A helical minibinder against a sporulation protein: the design steps and their chemistry

The target is a sporulation protein, possibly a single domain of it, and the site poses a mixed chemical problem. A greasy helix face lies beside a loop with exposed backbone and a negative charge, so a binder must bury oil while satisfying polar groups close by. Everything below, structures and outcomes alike, was computed; nothing was measured, and whether any of these designs binds is unknown.

Target sequence: MFENILASIGINSVKVETLVKNKSIHSNDTLEGIVRIEGGSSAQTINKISLTLVERYENPDKNSQFPVLENELQTFTLHTNVELKEHQTITEEFKFNIYEYEFKSEPKHLILKTHAYVGYSVDAYDEDKIVFK

Starting binder, 77 residues: DLVDMIVKEAQEYAKEKGSSFDEELFKKNAIFFVKLLLEKLPGMDKIIIKKLEEKLKNIKNKLVIKIIEIIIDALKQ

Backbone model:
């Protein structure tokens, strides 16, 4: 949300992009890939990166103002305490074991959510679709 | 218009997040957003607050209202 508003006044925030190697997974597989972090208009500290697997599904309660819900399945943490210079790019590799999950809906819509915690600016986010077989 | 953009982005964010909205995390990010905004546009806090309060009169979605109120509160600090 804030990234677009800040960019409109000439302030570039930190950007994160996750590249998943295996976009089709089963239970007990390994989820692996990289997180690419790109510095913005000022130097920052990246305190933490969280990768969260969620199920995204239609809300069965038609009276709710929230038509889509998320079910959090598993969270992975990359602890990085790294200084990120203006426009610097860094890469963090990840490899995590996938559990058996209890899904609330069919068809299964699995999302990998990436959240970079930034020390002195707005946080950075990315999403990737994952096919669960 | 900056205020129109804030309202538009708040509506899109509310639609995307829904029940997964994290208020405490959003408050933290809103504080940094406002600091960066006012560094670039010094003295614009009261004007932005007034315009945002006017926009709130026509918003019915409870999450969008909460998002904009958090931004207003951050501007008042």
């Amino acid at each position: 949300m804030f990234e677009n508003i800040l960019a409109s006044i000439g302030i570039n925030s930190v950007k994160v992009e996750t590249l998943v190697k295996n976009k089709s997974i089963h239970s007990n597989d390994t989820l692996e890939g990289i997180v690419r972090i790109e510095g913005g208009s000022s130097a920052q500290t990246i305190n933490k990166i969280s990768l969260t697997l969620v199920e995204r599904y239609e809300n069965p309660d038609k009276n709710s103002q929230f038509p889509v819900l998320e079910n959090e399945l598993q969270t992975f943490t990359l602890h990085t305490n790294v200084e990120l210079k203006e426009h610097q790019t860094i890469t963090e590799e990840f490899k995590f074991n996938i559990y058996e999950y209890e899904f609330k809906s069919e068809p299964k819509h699995l999302i990998l959510k990436t959240h970079a915690y930034v020390g002195y600016s707005v946080d950075a986010y990315d999403e990737d679709k994952i096919v669960f077989k | 218009d900056l205020v129109d953009m804030i309202v538009k982005e708040a509506q899109e964010y509310a639609k995307e997040k829904g029940s997964s909205f994290d208020e405490e995390l959003f408050k933290k990010n809103a504080i940094f957003f406002v600091k960066l905004l006012l560094e670039k546009l010094p003295g614009m806090d009261k004007i932005i607050i007034k315009k945002l309060e006017e926009k709130l009169k026509n918003i019915k979605n409870k999450l969008v209202i909460k998002i904009i109120e958090i931004i207003i509160d951050a501007l008042k600090q």

On the target, the first helix offers M1, F2, I5, L6 and I9, interrupted by the polar N4. The neighboring loop runs from V118 to D123, which carries the negative charge. Further off, F66 and the strand residues V68 to E70 form a second, smaller patch.

In the starting model, binder helices 1 and 2 did most of the work. M5, I6 and E9 on helix 1 and F26, A30, F33 and L36 on helix 2 met the target's first helix, while K28 and N29 reached D123. Helix 4 added I67 and I71 against M1 and F2. The loop between helices 1 and 2 lay near F66.

The first step was E9R, on helix 1. The short version: likely much worse binding, so the start remained the best design so far. E9 had rested against the target's M1, N4 and I5 and hydrogen-bonded to N4. With arginine the model found no trustworthy placement, so there are no new contacts to read. A longer side chain of opposite charge probably could not fill the role of the glutamate.

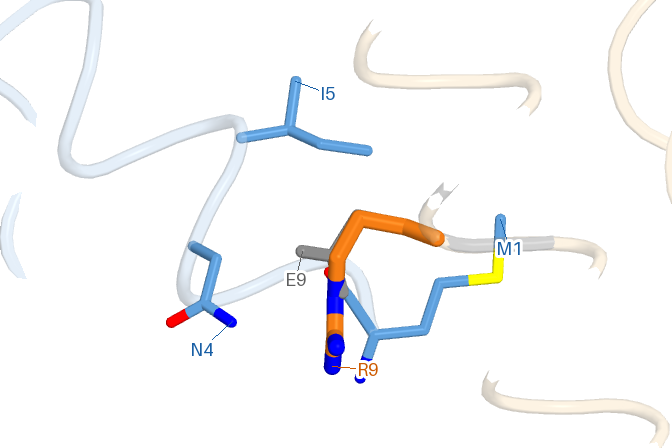
E9R laid onto the earlier design's pose, old side chain gray, new one orange, and target residues M1, N4 and I5 blue. Here and below, any dashes link polar atoms that lie close in one sampled model; a bond that most other predictions lack is treated as absent in the text.

The second step was F33Y, in the middle of helix 2. Its predicted consequence for complex formation was a large loss, and it was not kept. F33 had sat against F2, I5 and L6 of the target. The tyrosine variant gave no reliable complex. Tyrosine keeps the ring but adds a polar hydroxyl, which plausibly suits these oily surroundings poorly.

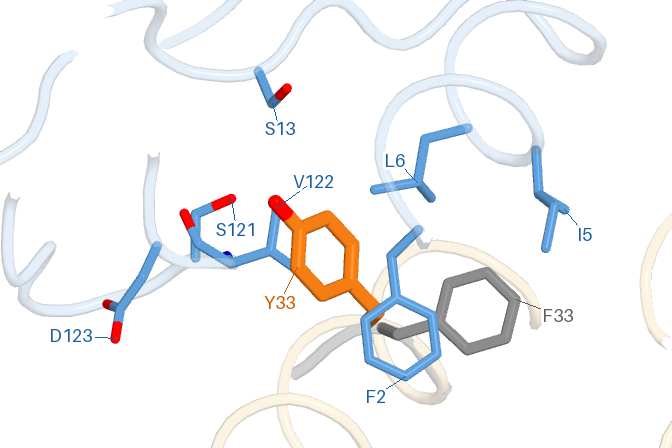
F33Y laid onto the earlier design's pose, near target residues F2, I5 and L6.

The third step joined two substitutions, M5I+N29D. The variant showed essentially unchanged predicted binding, and the best design so far stayed as it was. On helix 1, I5 touched only the target's I5, where M5 had also reached N4 and S8. On helix 2, D29 kept its contact with F2 and its hydrogen bond to the backbone of D123, and gained one to Y125, but now sat near the like charge of D123. Losses and gains may have offset each other; the pair cannot be split.

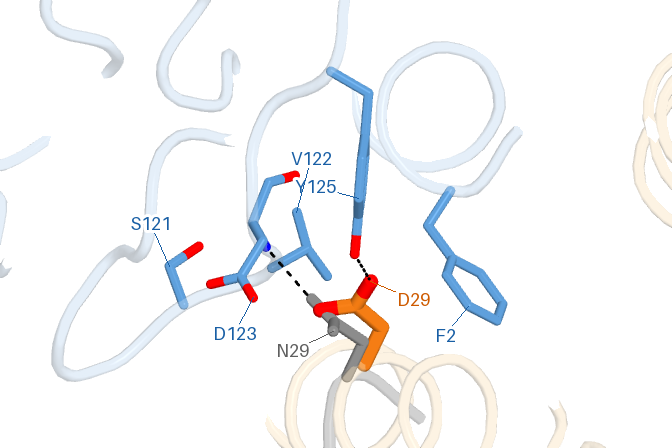
N29D, modelled together with M5I, near target residues F2, V122, D123 and Y125.

The fourth step was L25W+L36Y, both on helix 2. In simulations of the complex, this variant was predicted to bind far less favorably than the best design so far, which was retained. L25 had met H115 and Y117 of the target, and L36 had met L6. No dependable pose emerged for the pair. Two bulky aromatic side chains in place of leucines may simply not have fitted, but which one did the harm is unknown.

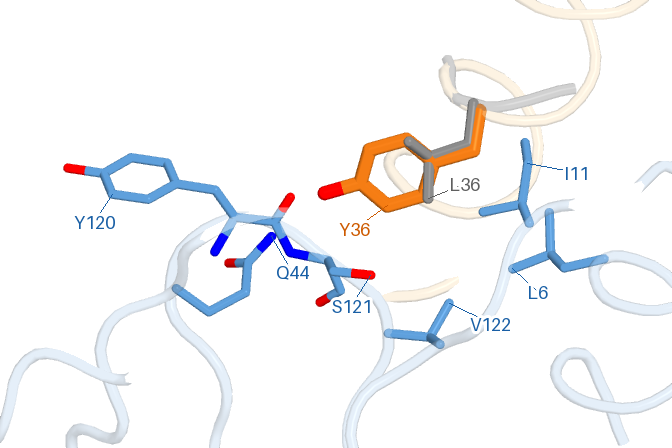
L36Y laid onto the earlier design's pose, near target residues L6, I11 and Y120.

The fifth step was I71F, on helix 4. The short version: likely worse binding, and the substitution was dropped. I71 had touched F2 of the target; F71 touched both M1 and F2. The contacts therefore do not explain the loss. The larger ring may have been awkward to accommodate, which is only a guess.

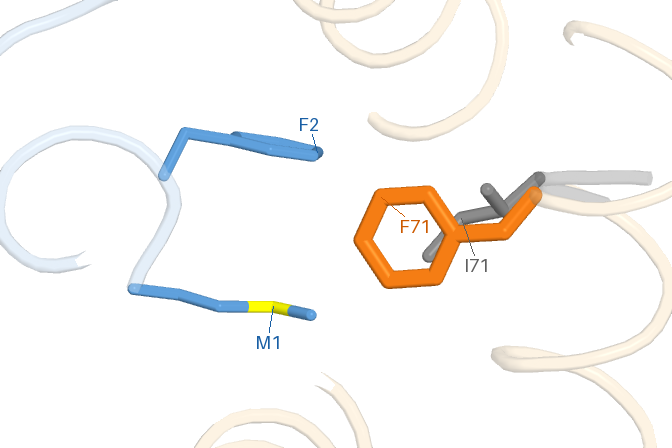
I71F near target residues M1 and F2.

The sixth step was S19A, in the loop between helices 1 and 2. The predicted consequence was a large loss, so the best design so far was still the start. S19 had rested against F66 of the target, and the alanine variant had no credible pose. Only a hydroxyl was removed, and the earlier model showed no hydrogen bond from it to the target, so the contacts leave the size of this effect unexplained.

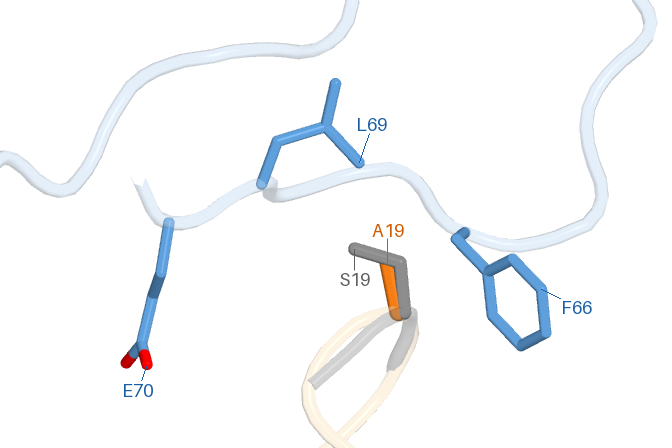
S19A laid onto the earlier design's pose, near target residues F66, L69 and E70.

The seventh step was F26R, toward the start of helix 2. The variant showed far poorer predicted binding and was set aside. F26 had covered the target's M1 and F2. Arginine left the model without a convincing complex, plausibly because a charged side chain is a poor partner for that greasy pair.

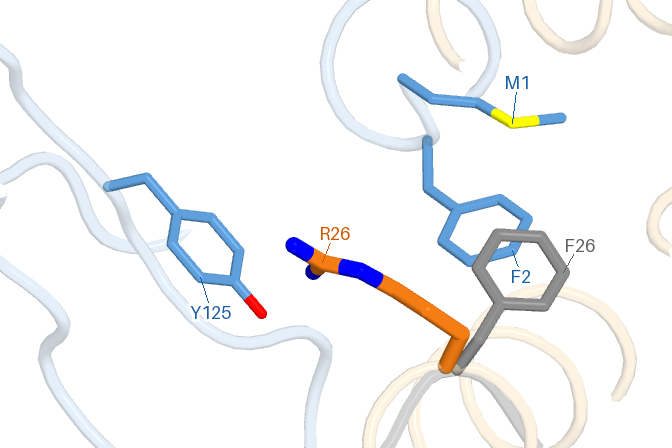
F26R laid onto the earlier design's pose, near target residues M1 and F2.

The eighth step was G18F+N29D, the first in the loop before helix 2 and the second on that helix. In simulations, this variant was predicted to bind more favorably than the best design so far, and it took that place. G18 had hardly met the target, whereas F18 lay against F66. D29 made the same contacts as in the third step, including the hydrogen bond to Y125 and the uneasy closeness to D123. S19 now reached L69 and hydrogen-bonded to the backbone of E70, and E16 no longer sat near the like-charged E127. The added aromatic surface is a reasonable source of the gain, but this step alone cannot divide the credit.

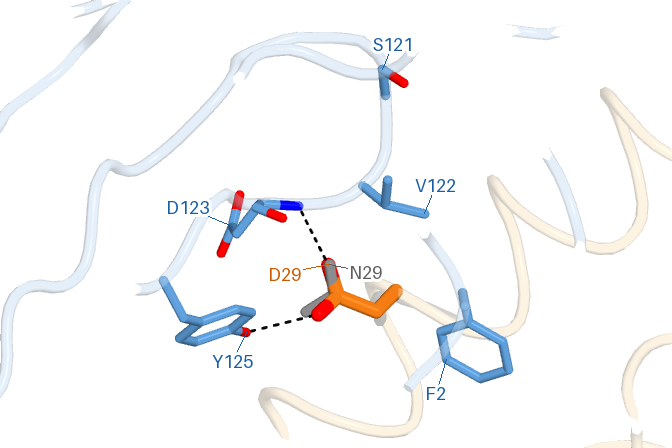
N29D, modelled together with G18F, near target residues F2, V122, D123 and Y125.

The ninth step was A30R+K62M, on helices 2 and 4. The short version: likely much worse binding, and neither substitution was carried forward. A30 had fitted against F2 of the target, while K62 was only marginally near Q65. No sound pose was found. A large charged side chain replacing a tiny one beside F2 is the likelier culprit, though the two were never tested apart.

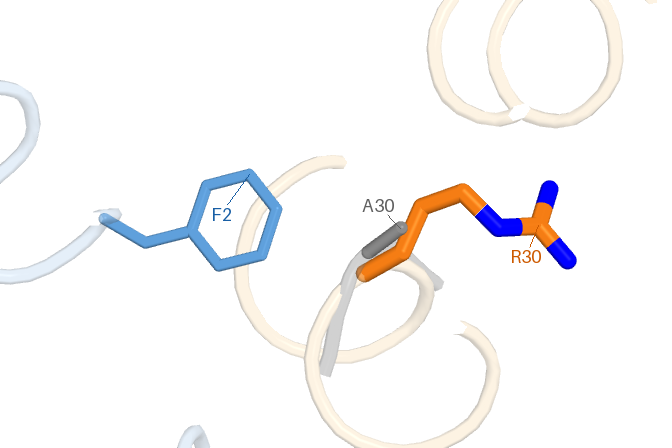
A30R laid onto the earlier design's pose, near target residue F2.

The tenth step was K28R, on helix 2. Its predicted consequence was a gain, and the variant became the best design so far. K28 had made a salt bridge with D123 of the target and a hydrogen bond to the backbone of V118. R28 kept both and added hydrogen bonds to the backbone of G119 and S121. Arginine can form more hydrogen bonds than lysine while carrying the same charge, which probably suits this loop.

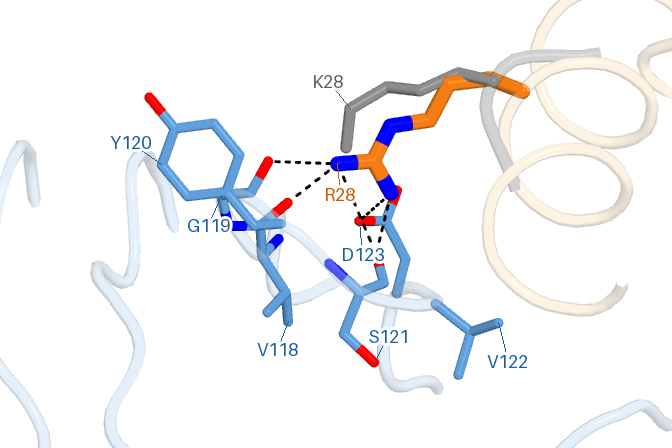
K28R near target residues V118, G119, S121 and D123.

The eleventh step was F18E+K40R, in the first loop and at the far end of helix 2. The variant showed much poorer predicted binding and was discarded. F18 had by now settled against R56 and V68 of the target; E18 kept only V68. R40 held K40's contacts with I9 and I11 and added a hydrogen bond to the backbone of I9. A smaller, charged side chain may have been a weak stand-in for the phenylalanine, but the pairing leaves the blame open.

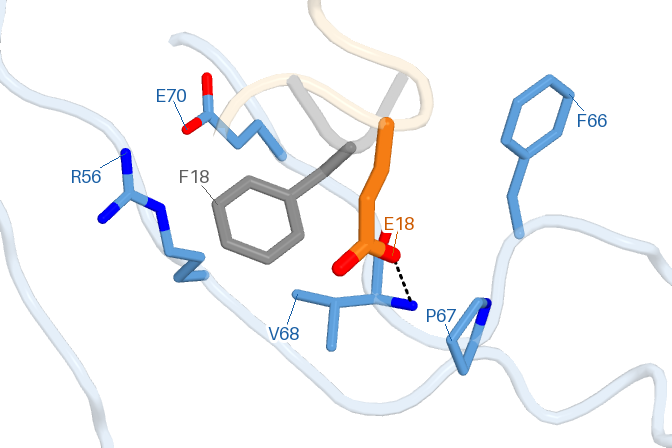
F18E, modelled together with K40R, near target residues R56, F66 and V68.

The twelfth step was F26Y+F32M, both on helix 2. In simulations, this variant was predicted to bind far less favorably than the best design so far, which stood. Y26 still touched M1 and F2, and M32 still touched Y120 and S121. The changes appeared elsewhere: R28 lost its hydrogen bonds to the backbone of G119 and S121, E9 lost M1, and E16 returned to the like charge of E127. Losing those polar contacts may account for part of the drop; neither substitution can be singled out.

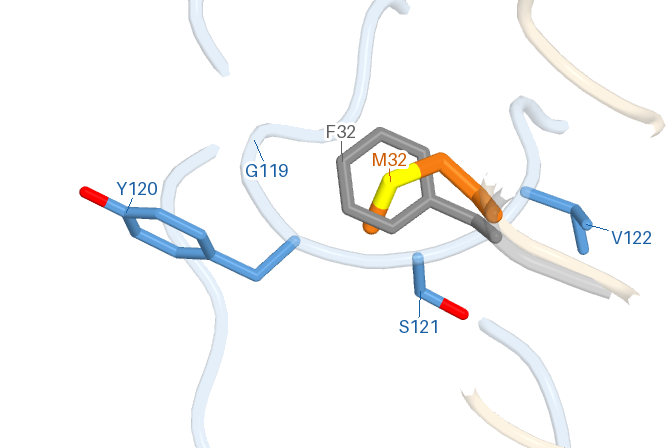
F32M, modelled together with F26Y, near target residues G119, Y120 and S121.

The thirteenth step was F18G, again in the first loop. The short version: likely much worse binding, so F18 was kept. F18 had met R56 and V68 of the target, and G18 came only faintly near Q65 and P67. Glycine has no side chain to cover this patch, a plausible cause. Tested alone, this substitution suggests that the model values the phenylalanine itself.

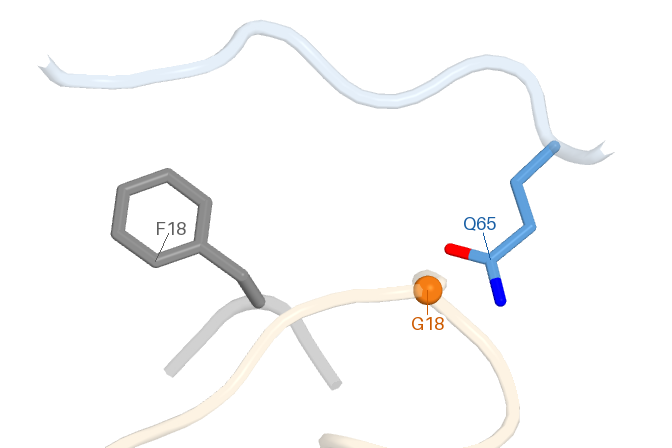
F18G, with the old binder laid onto the new pose, near target residue Q65.

The fourteenth step was L25P, near the start of helix 2. Its predicted consequence was a gain, and it became the best design so far. Both L25 and P25 touched H115 of the target, so the contacts do not explain the improvement. Proline's rigidity may suit this end of the helix, but that is a conjecture.

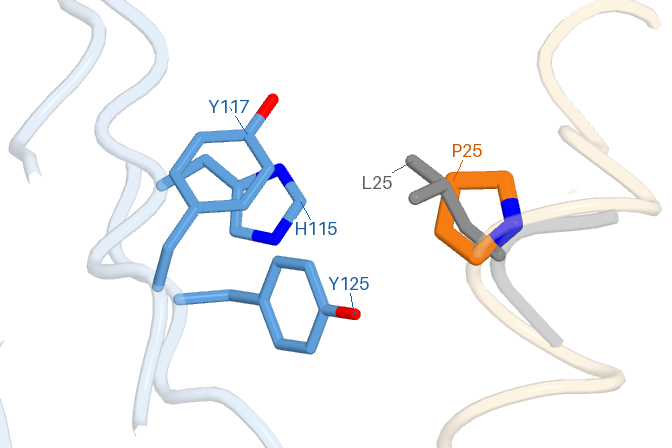
L25P near target residues H115, Y117 and Y125.

The fifteenth step was D29N, on helix 2. The variant showed poorer predicted binding, and D29 stayed. N29 kept F2, V122 and the hydrogen bonds to Y125 and the backbone of D123, and it removed the like charge beside D123. However, R28 lost its hydrogen bond to the backbone of S121, which may have outweighed that relief.

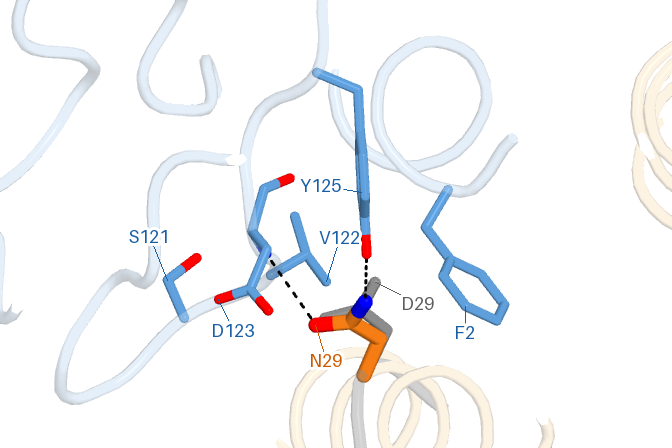
D29N near target residues F2, V122, D123 and Y125.

The sixteenth step was A10P, within helix 1. In simulations, this variant was predicted to bind about as favorably as the best design so far, and it was not adopted. Both residues touched M1 of the target. The backbone of S19 gained a hydrogen bond to the backbone of V68, while E9 lost M1, and these changes may roughly cancel.

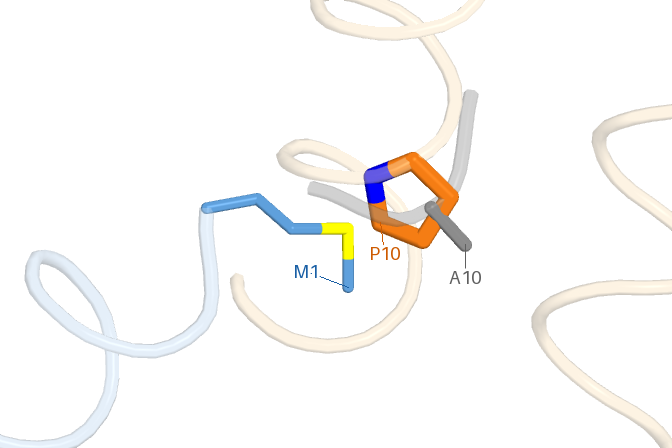
A10P near target residue M1.

The seventeenth step was F33L, on helix 2. The short version: likely worse binding, and F33 remained. L33 still met F2, I5 and L6 of the target, and L37 gained I9, but M5 lost N4, A10 lost M1 and I71 lost F2. Leucine's smaller, non-aromatic side chain probably fills this spot less well.

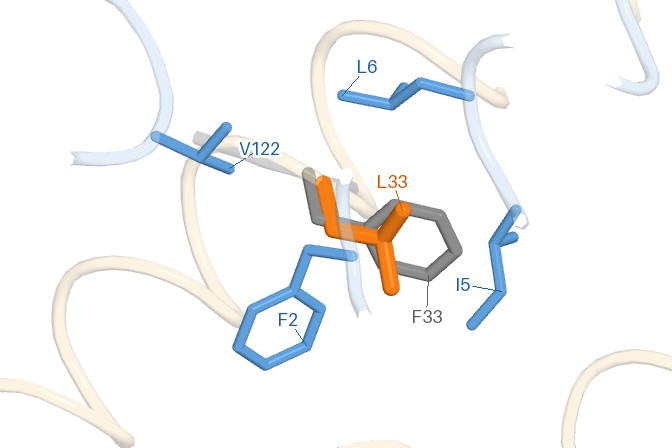
F33L near target residues F2, I5 and L6.

That was the last step, and the overall best is the design from the fourteenth, which carries G18F, L25P, K28R and N29D. It is predicted to bind far better than the start.

Final binder: DLVDMIVKEAQEYAKEKFSSFDEEPFKRDAIFFVKLLLEKLPGMDKIIIKKLEEKLKNIKNKLVIKIIEIIIDALKQ

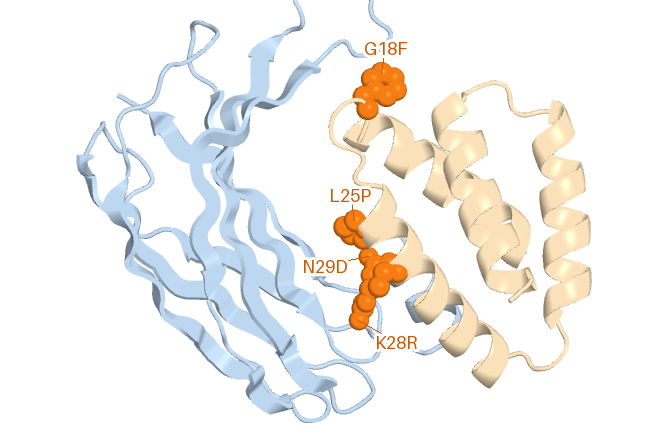
The whole final complex, target pale blue and binder pale orange, with the side chains that differ from the start shown as orange spheres.

What this target wants, as far as the predictions favor anything, is an oily helix face with well-placed polar groups at its edge. Position 33 calls for phenylalanine: both a hydroxyl on the ring and a smaller leucine were predicted to cost binding. Position 26 should stay nonpolar and aromatic, and arginine there should be avoided; tyrosine was tried only alongside F32M, so its own cost is uncertain. Isoleucine is favored over phenylalanine at 71. Keeping A30 small looks prudent, though its one test was shared with K62M.

Toward the D123 loop, arginine is favored at 28, where it can join a salt bridge with backbone hydrogen bonds. Aspartate is favored at 29 in the final setting, despite the nearby like charge. On helix 1, E9 should be kept rather than reversed in charge. In the first loop, phenylalanine at 18 is favored over no side chain at all, and S19 is best left alone. Proline at 25 is favored for reasons the contacts do not reveal.